The target is the small subunit of molybdopterin synthase from an unclassified Candidatus Bathyarchaeota archaeon. The site is a largely helical surface, rich in charged side chains and bordered by a strand and loops. The binder is an antibody Fv, with residues numbered sequentially along each chain.

Target sequence: MFDLRVKVKAYATIRDAIGASVEVRLHEGASVKDLLNELTRSHGKSSSERVLDQSGGLLPYVKLLVNGRDIDLLNRLETKLKDGDEVALFPPVGGG

Starting design: VH: EVQLAESGGGLVQPGGSLRLSCAASGFTFSSYDMHWVRQVTGNGLEWVSTIFSGGITFYSDSVKGRFTVSRENAKNALFLQINGLRAGDTAVYYCAREVEGSPTYIDLWGRGTLVTVSS VL: DIQMTQSPSSLSASLGDRVTITCRASQTVRSYLNWYQQKPGKAPKLLIYGASNLHIGVPSRFSGSGSGTDFTLTISSLQPEDFATYYCQQLYWIWSRTFGQGTRLEIK

Predicted starting complex, target first:
């Protein structure tokens, strides 16, 4: 079975939880949802409080880009990933 | 001695509520992820809810919006608030400890507490 | 959630028989699958974790195999204490822990 390798770049408070850049291995056919699952499993479960809601979905205002494109313009959490994809995670942008 | 002990079950009317408790002893409760799992008499196990050591919670689709899991680490206690009870919620409710492994697994279960929803 | 379907729902077998129980996931769970044994009136007990790893103290007649969506629990030679109900459990999602519906193993 071939594993995908996805680069994840994290910013601000999410970077504090998972580091600035990490590589995640995923199964063939994996989606953004699978990526979030693996990030939480491999970087401590407390990291999910900055990224995930109680159903494994993305918290409001957290932005996730796949190769520079917001998943809101794709299939959101069901967006399929490919080997070598880059994913960027940004925390909520508030009055700041 | 390492153990889990559930309490708070009983007979309740449809639409009613109960608060289940689980007392942990003999281990560092605050370090472990905990689960509630239920079992209808003569039927299989059904995962209900998870609470991580850090307090993050998850629920099965069948109980979302009605059940709330919580923990008080200082008291070595796990809780499940069960609201809007239906006949289908009648079951023995177990609390369970998950331990690290590759992957994790449940290594400790309580004896269970029975919740009966009258018709 | 990931649906876990066990087969058969029940079976009868004689002492010394080789028994095979299967578990099928509705999507890949990779190797994030555990097997539990439960006797009447008792809490479940872990047998196999990670599809194939025998938990400490579990007899070597128990073995597990599979990955992805199809998994098998095998008892190579049934003993009297093995008559019980067996459950698989997926833990692929950190946010869920789905059990199969169970396989009841009875004396023939």
């Amino acid at each position: 079975m071939f594993d995908l390798r996805v680069k994840v770049k994290a910013y601000a408070t999410i970077r504090d939880a998972i580091g600035a850049s990490v590589e995640v291995r995923l199964h063939e056919g994996a989606s953004v949802k699978d990526l979030l699952n693996e990030l939480t499993r491999s970087h401590g479960k407390s990291s999910s409080e900055r990224v995930l809601d109680q159903s494994g979905g993305l918290l409001p205002y957290v932005k996730l880009l796949v190769n520079g494109r917001d998943i809101d313009l794709l299939n959101r959490l069901e967006t399929k990933l490919k080997d070598g994809d880059e994913v960027a995670l940004f925390p909520p942008v508030g009055g700041g | 001695e390492v153990q889990l002990a559930e309490s708070g079950g009983g007979l309740v009317q449809p639409g009613g509520s109960l608060r289940l408790s689980c007392a942990a002893s003999g281990f560092t409760f605050s370090s472990y992820d905990m689960h509630w799992v239920r079992q209808v008499t003569g039927n299989g196990l059904e995962w209900v809810s998870t609470i991580f050591s850090g307090g993050i919670t998850f629920y099965s689709d069948s109980v979302k919006g009605r059940f709330t899991v919580s923990r008080e680490n200082a008291k070595n206690a796990l809780f499940l608030q069960i609201n809007g009870l239906r006949a289908g919620d009648t079951a023995v409710y177990y609390c369970a400890r998950e331990v690290e492994g590759s992957p994790t697994y449940i290594d400790l279960w309580g004896r269970g507490t029975l919740v009966t929803v009258s018709s | 959630d990931i649906q876990m379907t066990q087969s058969p729902s029940s079976l009868s077998a004689s002492l010394g028989d080789r028994v095979t129980i299967t578990c099928r996931a509705s999507q890949t769970v990779r190797s994030y699958l555990n097997w539990y044994q439960q006797k009447p009136g008792k809490a479940p007990k872990l047998l196999i974790y990670g599809a194939s790893n025998l938990h400490i103290g579990v007899p070597s007649r128990f073995s597990g195999s599979g990955s992805g969506t199809d998994f098998t629990l095998t008892i190579s030679s049934l003993q009297p204490e093995d008559f019980a109900t067996y459950y698989c459990q997926q833990l692929y999602w950190i946010w869920s822990r789905t059990f199969g519906q169970g396989t009841r193993l009875e004396i023939k």

All structures and changes in binding described here come from computation, with no laboratory measurement. Each step makes substitutions in the template, the best design so far, and is compared with it.

## Heavy-chain I56V and light-chain Y92L

Heavy-chain Ile56 rests against target Ser46 and Glu49, while light-chain Tyr92 hydrogen-bonds to His27 and Asp34 and, through its backbone, to Asn37 and Arg41. What do I56V and Y92L do together?

Predicted binding is much weaker, and no reliable complex emerges. Leucine lacks tyrosine's ring and hydroxyl, a plausible cause, but the two substitutions cannot be separated here.

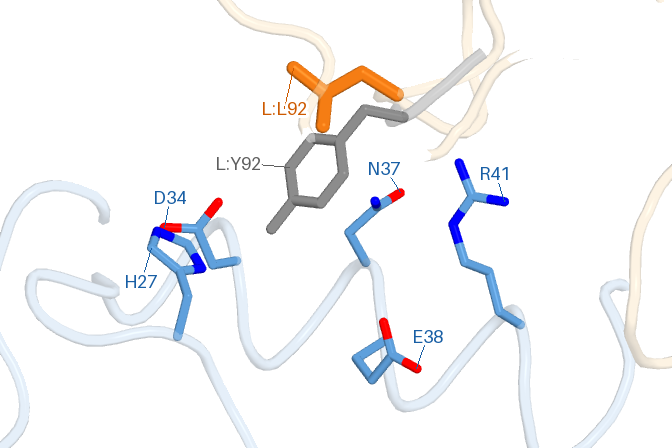
Light-chain Y92L near target His27, Asp34, Asn37, Glu38 and Arg41, with the old side chain gray, the new one orange and target residues blue. Here and below, any dashes link polar atoms that lie close in one sampled model; only those that persist from model to model count as bonds in the text.

## Light-chain Y32F and I94V

Light-chain Tyr32 lies against target Arg41 and hydrogen-bonds to it. Light-chain Ile94 touches Thr40 and Arg41, and its backbone bonds to Asn37. How does the pair Y32F and I94V fare?

Predicted binding is about the same, so the template stays. Phe32 loses the hydrogen bond but still covers Arg41, and Val94 keeps isoleucine's contacts. The ring and the branched hydrophobic shape probably matter more than the trimmed atoms.

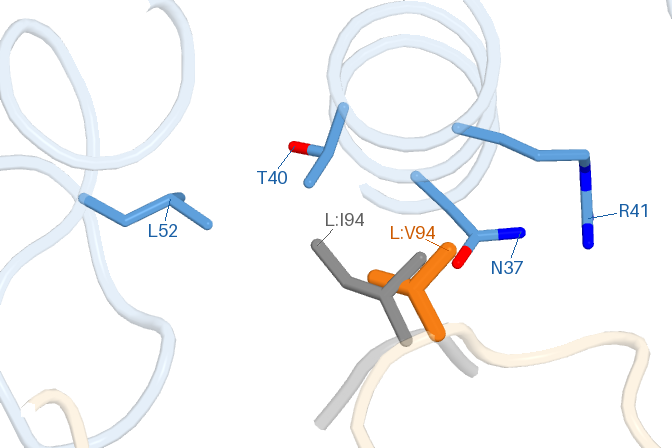
Light-chain I94V beside target Asn37, Thr40, Arg41 and Leu52.

## Heavy-chain E98L

Heavy-chain Glu98, in CDR-H3, only grazes target Lys45. Does replacing its charge with a hydrocarbon, E98L, matter?

The substitution leaves predicted binding essentially unchanged and is not kept. Leu98 has no lasting contact with the target. Lys45 has a closer partner in heavy-chain Asp33, which may make the glutamate dispensable.

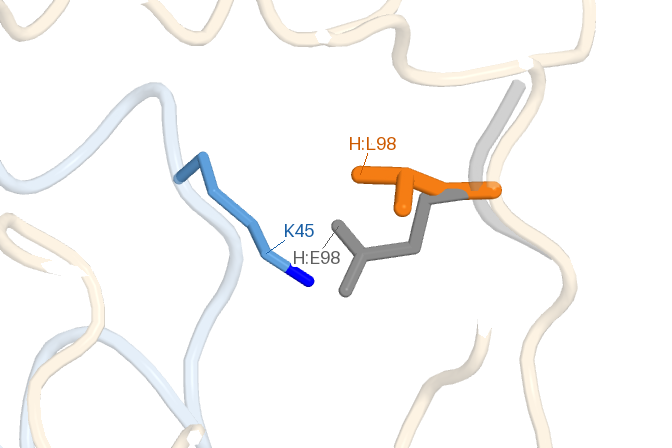
Heavy-chain E98L and target Lys45.

## Light-chain Y92F

Light-chain Tyr92 lies on target Asp34 and hydrogen-bonds to it and to His27. What happens when Y92F removes just the hydroxyl?

This is predicted to impair binding severely, leaving no dependable pose. The hydroxyl appears to be an anchor on this polar patch, and its loss alone could account for the earlier result with Y92L.

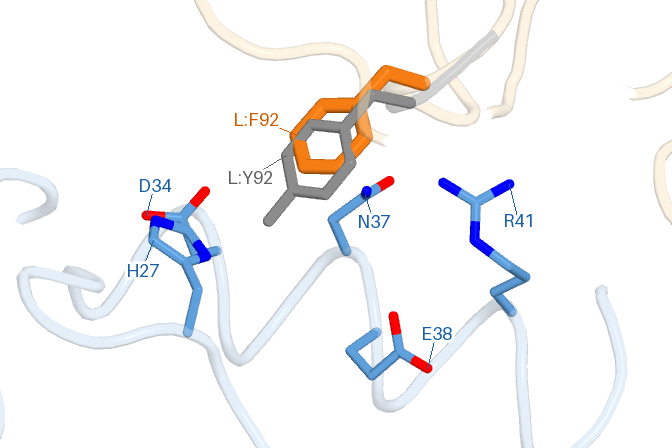
Light-chain Y92F among target His27, Asp34, Asn37, Glu38 and Arg41.

## Light-chain R30E

Light-chain Arg30 forms a salt bridge with target Glu38. What follows from reversing its charge with R30E?

Predicted binding is far weaker, and the antibody cannot be placed with confidence. The likely reason is that an attraction becomes a repulsion between two carboxylates.

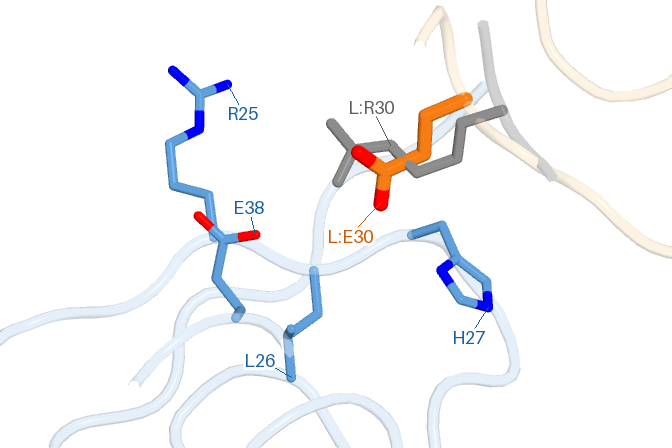
Light-chain R30E with target Arg25, Leu26, His27 and Glu38.

## Heavy-chain Y59A

Heavy-chain Tyr59 just brushes target Gln54. What is the effect of removing its ring with Y59A?

There is no real change in predicted binding, and the template is retained. Ala59 brushes Gln54 too, suggesting that the ring adds little to the interface.

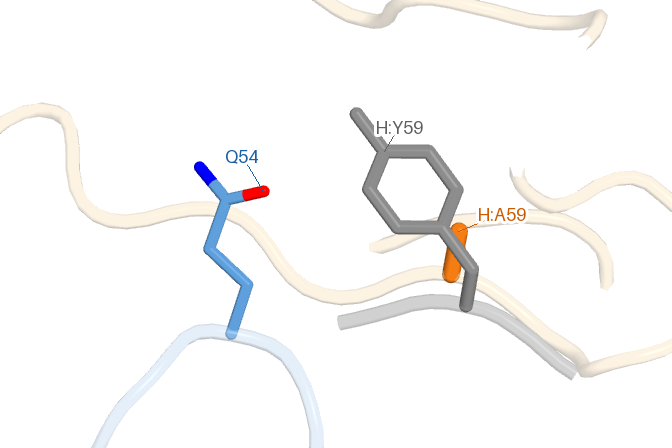
Heavy-chain Y59A near target Gln54.

## Heavy-chain S53N and I56L

In CDR-H2, heavy-chain Ser53 has no regular target partner, and Ile56 leans on target Ser46 and Glu49. How do S53N and I56L change things?

Predicted binding is stronger, and both substitutions enter the template. Asn53 makes only glancing contact with Lys45, while Leu56 has no consistent contact. The contacts do not explain the gain, and neither substitution can be credited alone.

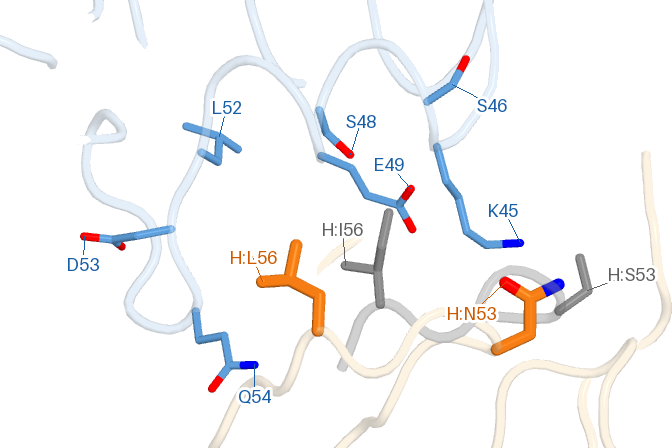
Heavy-chain I56L and S53N facing target Lys45, Ser46, Ser48, Glu49, Leu52, Asp53 and Gln54.

## Light-chain W93N

Light-chain Trp93, in CDR-L3, presses against target Lys33, Asp34 and Asn37. What comes of W93N, which puts a small polar side chain there?

It is predicted to improve binding and is carried forward. Asn93 only skims Asn37 and Arg41, but the whole pose shifts. Heavy-chain Asn53 now hydrogen-bonds to Lys45, Leu56 meets Leu52, and Thr57 bonds to the Gln54 backbone. In exchange, light-chain Thr28 leaves His27, Tyr32 loses its hydrogen bond to Arg41, and Tyr92 loses its bond to Asp34. The bulky tryptophan may have been keeping the heavy chain from settling against the target.

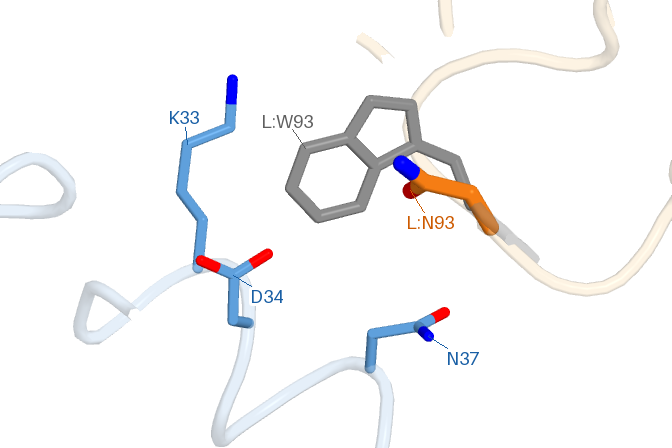
Light-chain W93N beside target Lys33, Asp34 and Asn37.

## Heavy-chain T57P

Heavy-chain Thr57 hydrogen-bonds to the backbone of target Gln54, partly through its own backbone. What does T57P do, given that proline cannot donate a hydrogen bond?

The result is stronger predicted binding, and Pro57 joins the template. Its ring sits against Gln54, the backbone of heavy-chain Gly55 picks up a hydrogen bond to that residue, and heavy-chain Phe52 reaches Glu49. Proline may hold CDR-H2 in a shape that fits this surface.

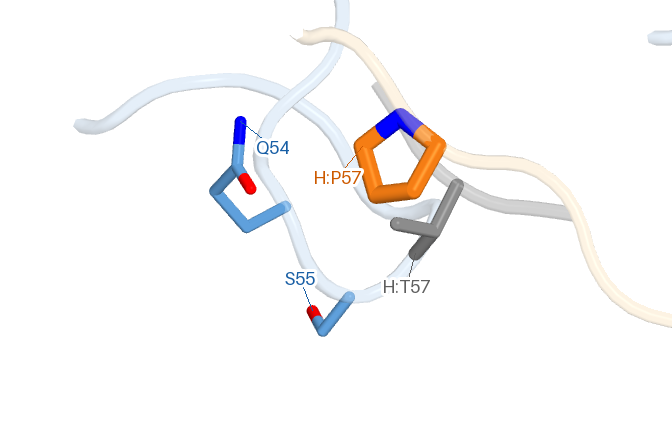
Heavy-chain T57P next to target Gln54 and Ser55.

## Light-chain Y32P

Light-chain Tyr32 still lies against target Arg41. How does a proline fare here, with Y32P?

Predicted binding becomes much weaker, with no credible pose, and the template stands. An aromatic face suits arginine's flat, charged group, and tyrosine and phenylalanine both offer one. Proline does not, and it may also distort CDR-L1.

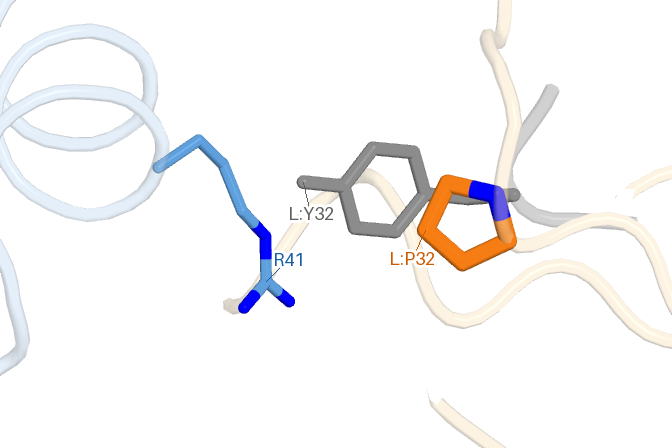
Light-chain Y32P laid onto the template's pose, with target Arg41.

## Heavy-chain L56A and light-chain R97Y

Heavy-chain Leu56 now nestles among target Ser48, Glu49 and Leu52, while light-chain Arg97 sits near the like-charged Arg41. What is the net effect of L56A and R97Y?

The pair is predicted to impair binding greatly. Ala56 hardly reaches Glu49, Leu52 and Asp53, and Tyr97 only grazes Arg41. Heavy-chain Gly55 loses its bond to Gln54, and new contacts, including heavy-chain Gly54 with Glu49 and light-chain Trp95 with Leu77, do not compensate. Lost leucine packing is a reasonable explanation, though Arg97 could have a structural role.

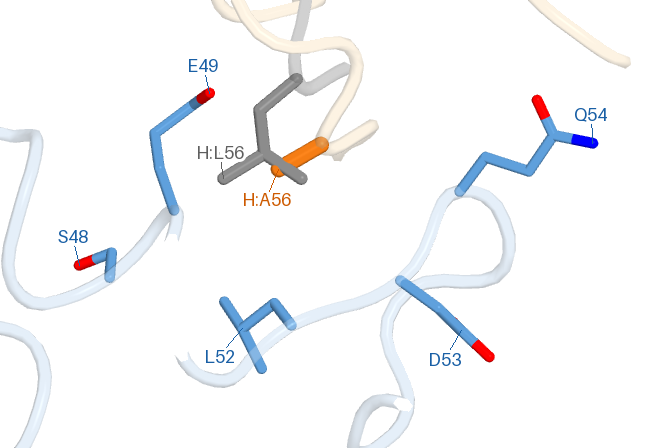
Heavy-chain L56A with target Ser48, Glu49, Leu52, Asp53 and Gln54.

## Heavy-chain N53S and light-chain N93D

Heavy-chain Asn53 hydrogen-bonds to target Lys45, and light-chain Asn93 lightly touches Asn37 and Arg41. Where do N53S and N93D lead?

Predicted binding is weaker, so both asparagines stay. Ser53 still bonds to Lys45 and Asp93 makes the same light contacts, so the contacts give no explanation. A negative charge near target Asp34 and Glu38 might be unfavorable, but it is not tested alone.

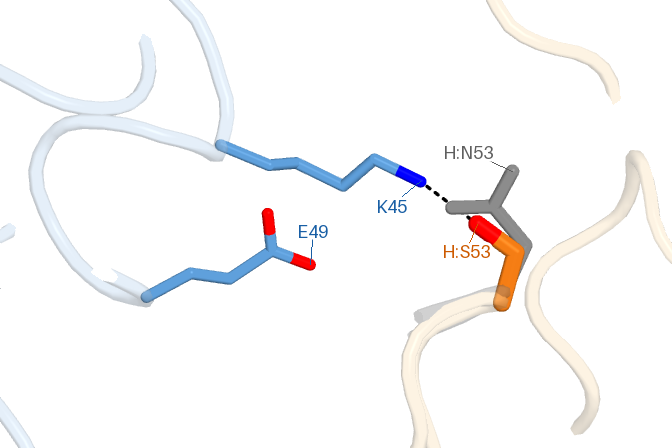
Heavy-chain N53S near target Lys45 and Glu49.

## Heavy-chain D33Y and light-chain Y32L

Heavy-chain Asp33 makes a salt bridge with target Lys45, and light-chain Tyr32 covers Arg41. What happens under D33Y and Y32L?

Together they give far weaker predicted binding. Tyr33 touches Lys45 but cannot pair with its charge, and Leu32 scarcely reaches Arg41. Light-chain Tyr92 gains packing against Glu38, which is not enough. Either the lost salt bridge or the lost ring could be responsible.

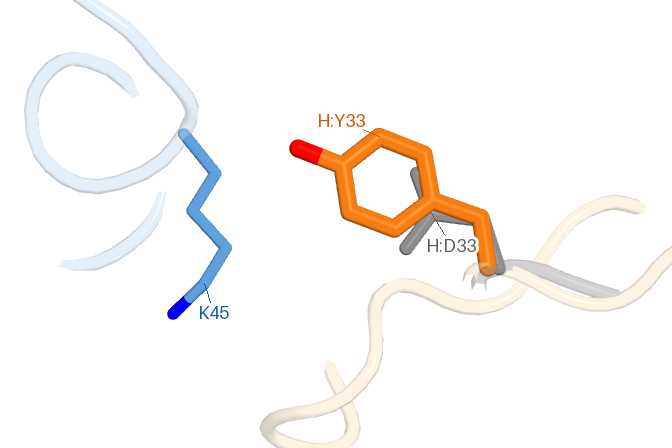
Heavy-chain D33Y and target Lys45.

## Light-chain L91N

Light-chain Leu91 hydrogen-bonds to target Arg41 through its backbone. Does the polar substitution L91N make a difference?

Predicted binding holds about level, and the template keeps leucine. Asn91 makes the same bond, probably because a backbone contact depends little on the side chain as long as the loop keeps its shape.

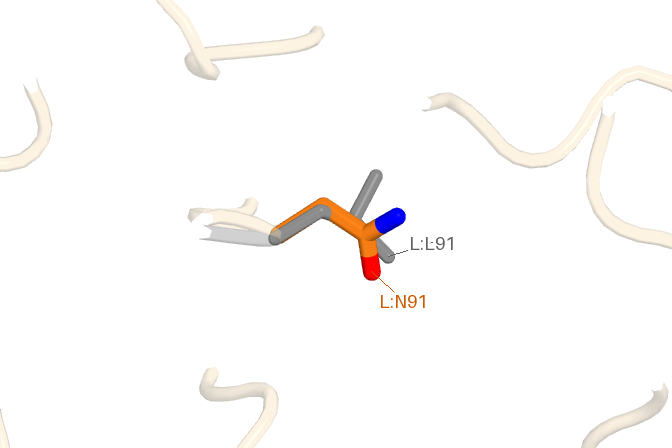
Light-chain L91N, with no target residue close enough to be drawn.

## Heavy-chain G54P and light-chain Y92R

Heavy-chain Gly54 is at the fringe of target Glu49. Light-chain Tyr92 now hydrogen-bonds to Glu38 and lies on Arg41, with its backbone bonded to Asn37 and Arg41. How do G54P and Y92R fare?

They are predicted to impair binding sharply, and no trustworthy complex forms. Arginine could pair with Glu38, but it brings positive charge beside Arg41 and gives up the phenol that seemed important earlier. Proline may separately strain the CDR-H2 turn.

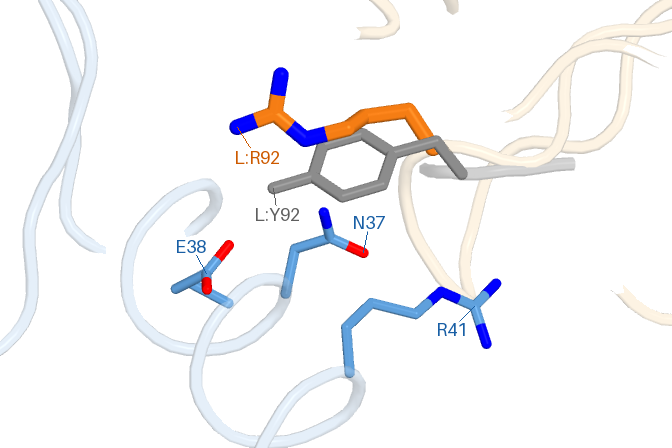
Light-chain Y92R laid onto the template's pose, with target Asn37, Glu38 and Arg41.

## Heavy-chain F58L and light-chain Y32R

Heavy-chain Phe58 rests on target Leu52, and light-chain Tyr32 on Arg41. What results when F58L and Y32R replace both rings?

Predicted binding is again much weaker, and the pose is uncertain. Arg32 would face a like charge, and Leu58 might cover Leu52 less well, though their shares are unknown. Every variant tried without an aromatic residue at light-chain position 32 fares poorly.

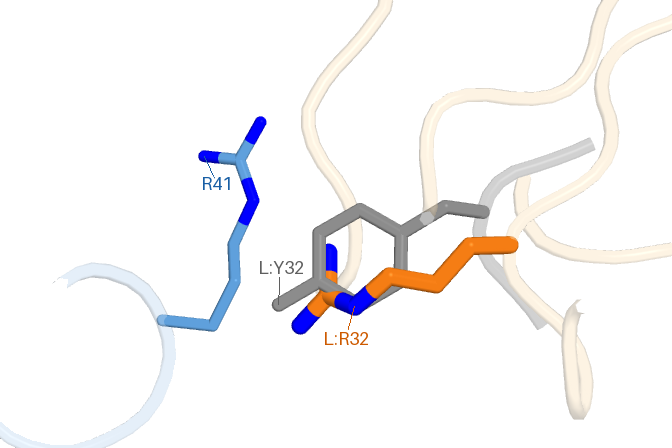
Light-chain Y32R laid onto the template's pose, with target Arg41.

## Light-chain W95Y

Light-chain Trp95 contacts target Lys33, Leu36 and Leu52 and hydrogen-bonds to the Lys33 backbone. What does the smaller aromatic of W95Y do?

The substitution is predicted to impair binding and is dropped. Tyr95 keeps Lys33 and Leu52 but loses Leu36 and the hydrogen bond. This hydrophobic patch seems to suit both the breadth of the indole and its NH donor.

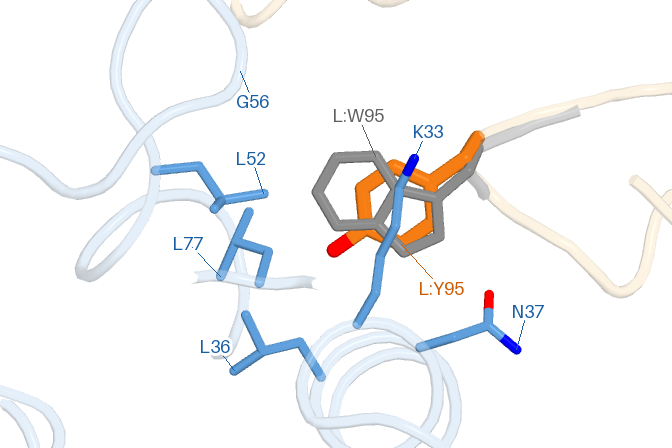
Light-chain W95Y among target Lys33, Leu36, Asn37, Leu52, Gly56 and Leu77.

## Light-chain I94D

Light-chain Ile94 fits against target Asn37 and Thr40, with a backbone hydrogen bond to Asn37. How does a charge fare here, with I94D?

Predicted binding is far weaker, with no convincing pose, so isoleucine stays. Valine was tolerated earlier, suggesting that this spot favors a hydrophobic side chain. Burying a carboxylate against the helix is probably costly, even with Arg41 nearby.

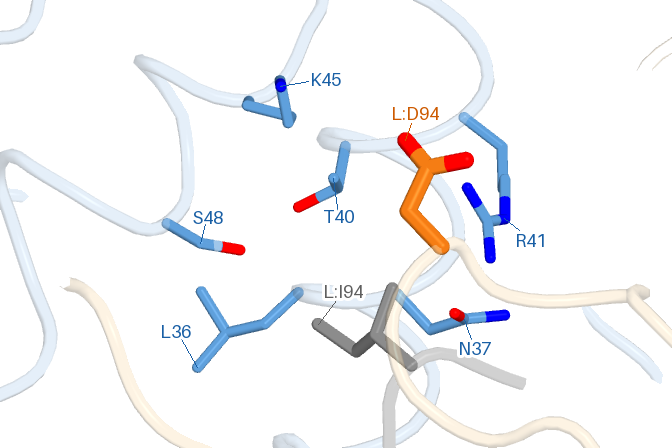
Light-chain I94D laid onto the template's pose, with target Leu36, Asn37, Thr40, Arg41, Lys45 and Ser48.

## What the target wants

The best design carries heavy-chain S53N, I56L and T57P and light-chain W93N. Its predicted binding is much stronger than the starting design's, and its interface is modelled with confidence.

Final design: VH: EVQLAESGGGLVQPGGSLRLSCAASGFTFSSYDMHWVRQVTGNGLEWVSTIFNGGLPFYSDSVKGRFTVSRENAKNALFLQINGLRAGDTAVYYCAREVEGSPTYIDLWGRGTLVTVSS VL: DIQMTQSPSSLSASLGDRVTITCRASQTVRSYLNWYQQKPGKAPKLLIYGASNLHIGVPSRFSGSGSGTDFTLTISSLQPEDFATYYCQQLYNIWSRTFGQGTRLEIK

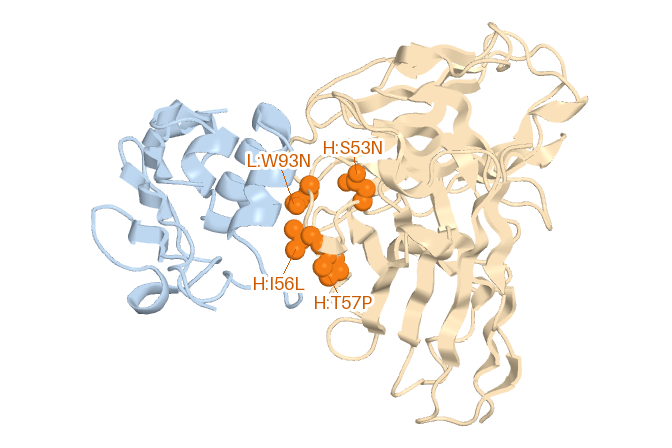
The final complex, with the target pale blue, the binder pale orange and side chains that differ from the start as orange spheres.

On the light chain, the predictions favor a positive Arg30 opposite target Glu38, an aromatic ring at position 32 over Arg41, and Tyr92 with its hydroxyl. They also favor asparagine over tryptophan at 93, a branched hydrophobic residue at 94 against Asn37 and Thr40, and Trp95 against Lys33, Leu36 and Leu52.

On the heavy chain, they favor Pro57 against target Gln54. With less certainty, since these positions change only in pairs, they support Asp33 and Asn53 at Lys45, and hydrophobic Leu56 and Phe58 at Leu52. Heavy-chain positions 59 and 98 and light-chain position 91 tolerate the substitutions tried.

The predictions argue against a negative charge at light-chain position 30 or 94, removing the ring at 32, replacing Tyr92 and shrinking Trp95. More contact is not always favored, however: giving up a bulky side chain or a hydrogen bond can improve predicted binding when neighboring residues gain a better fit.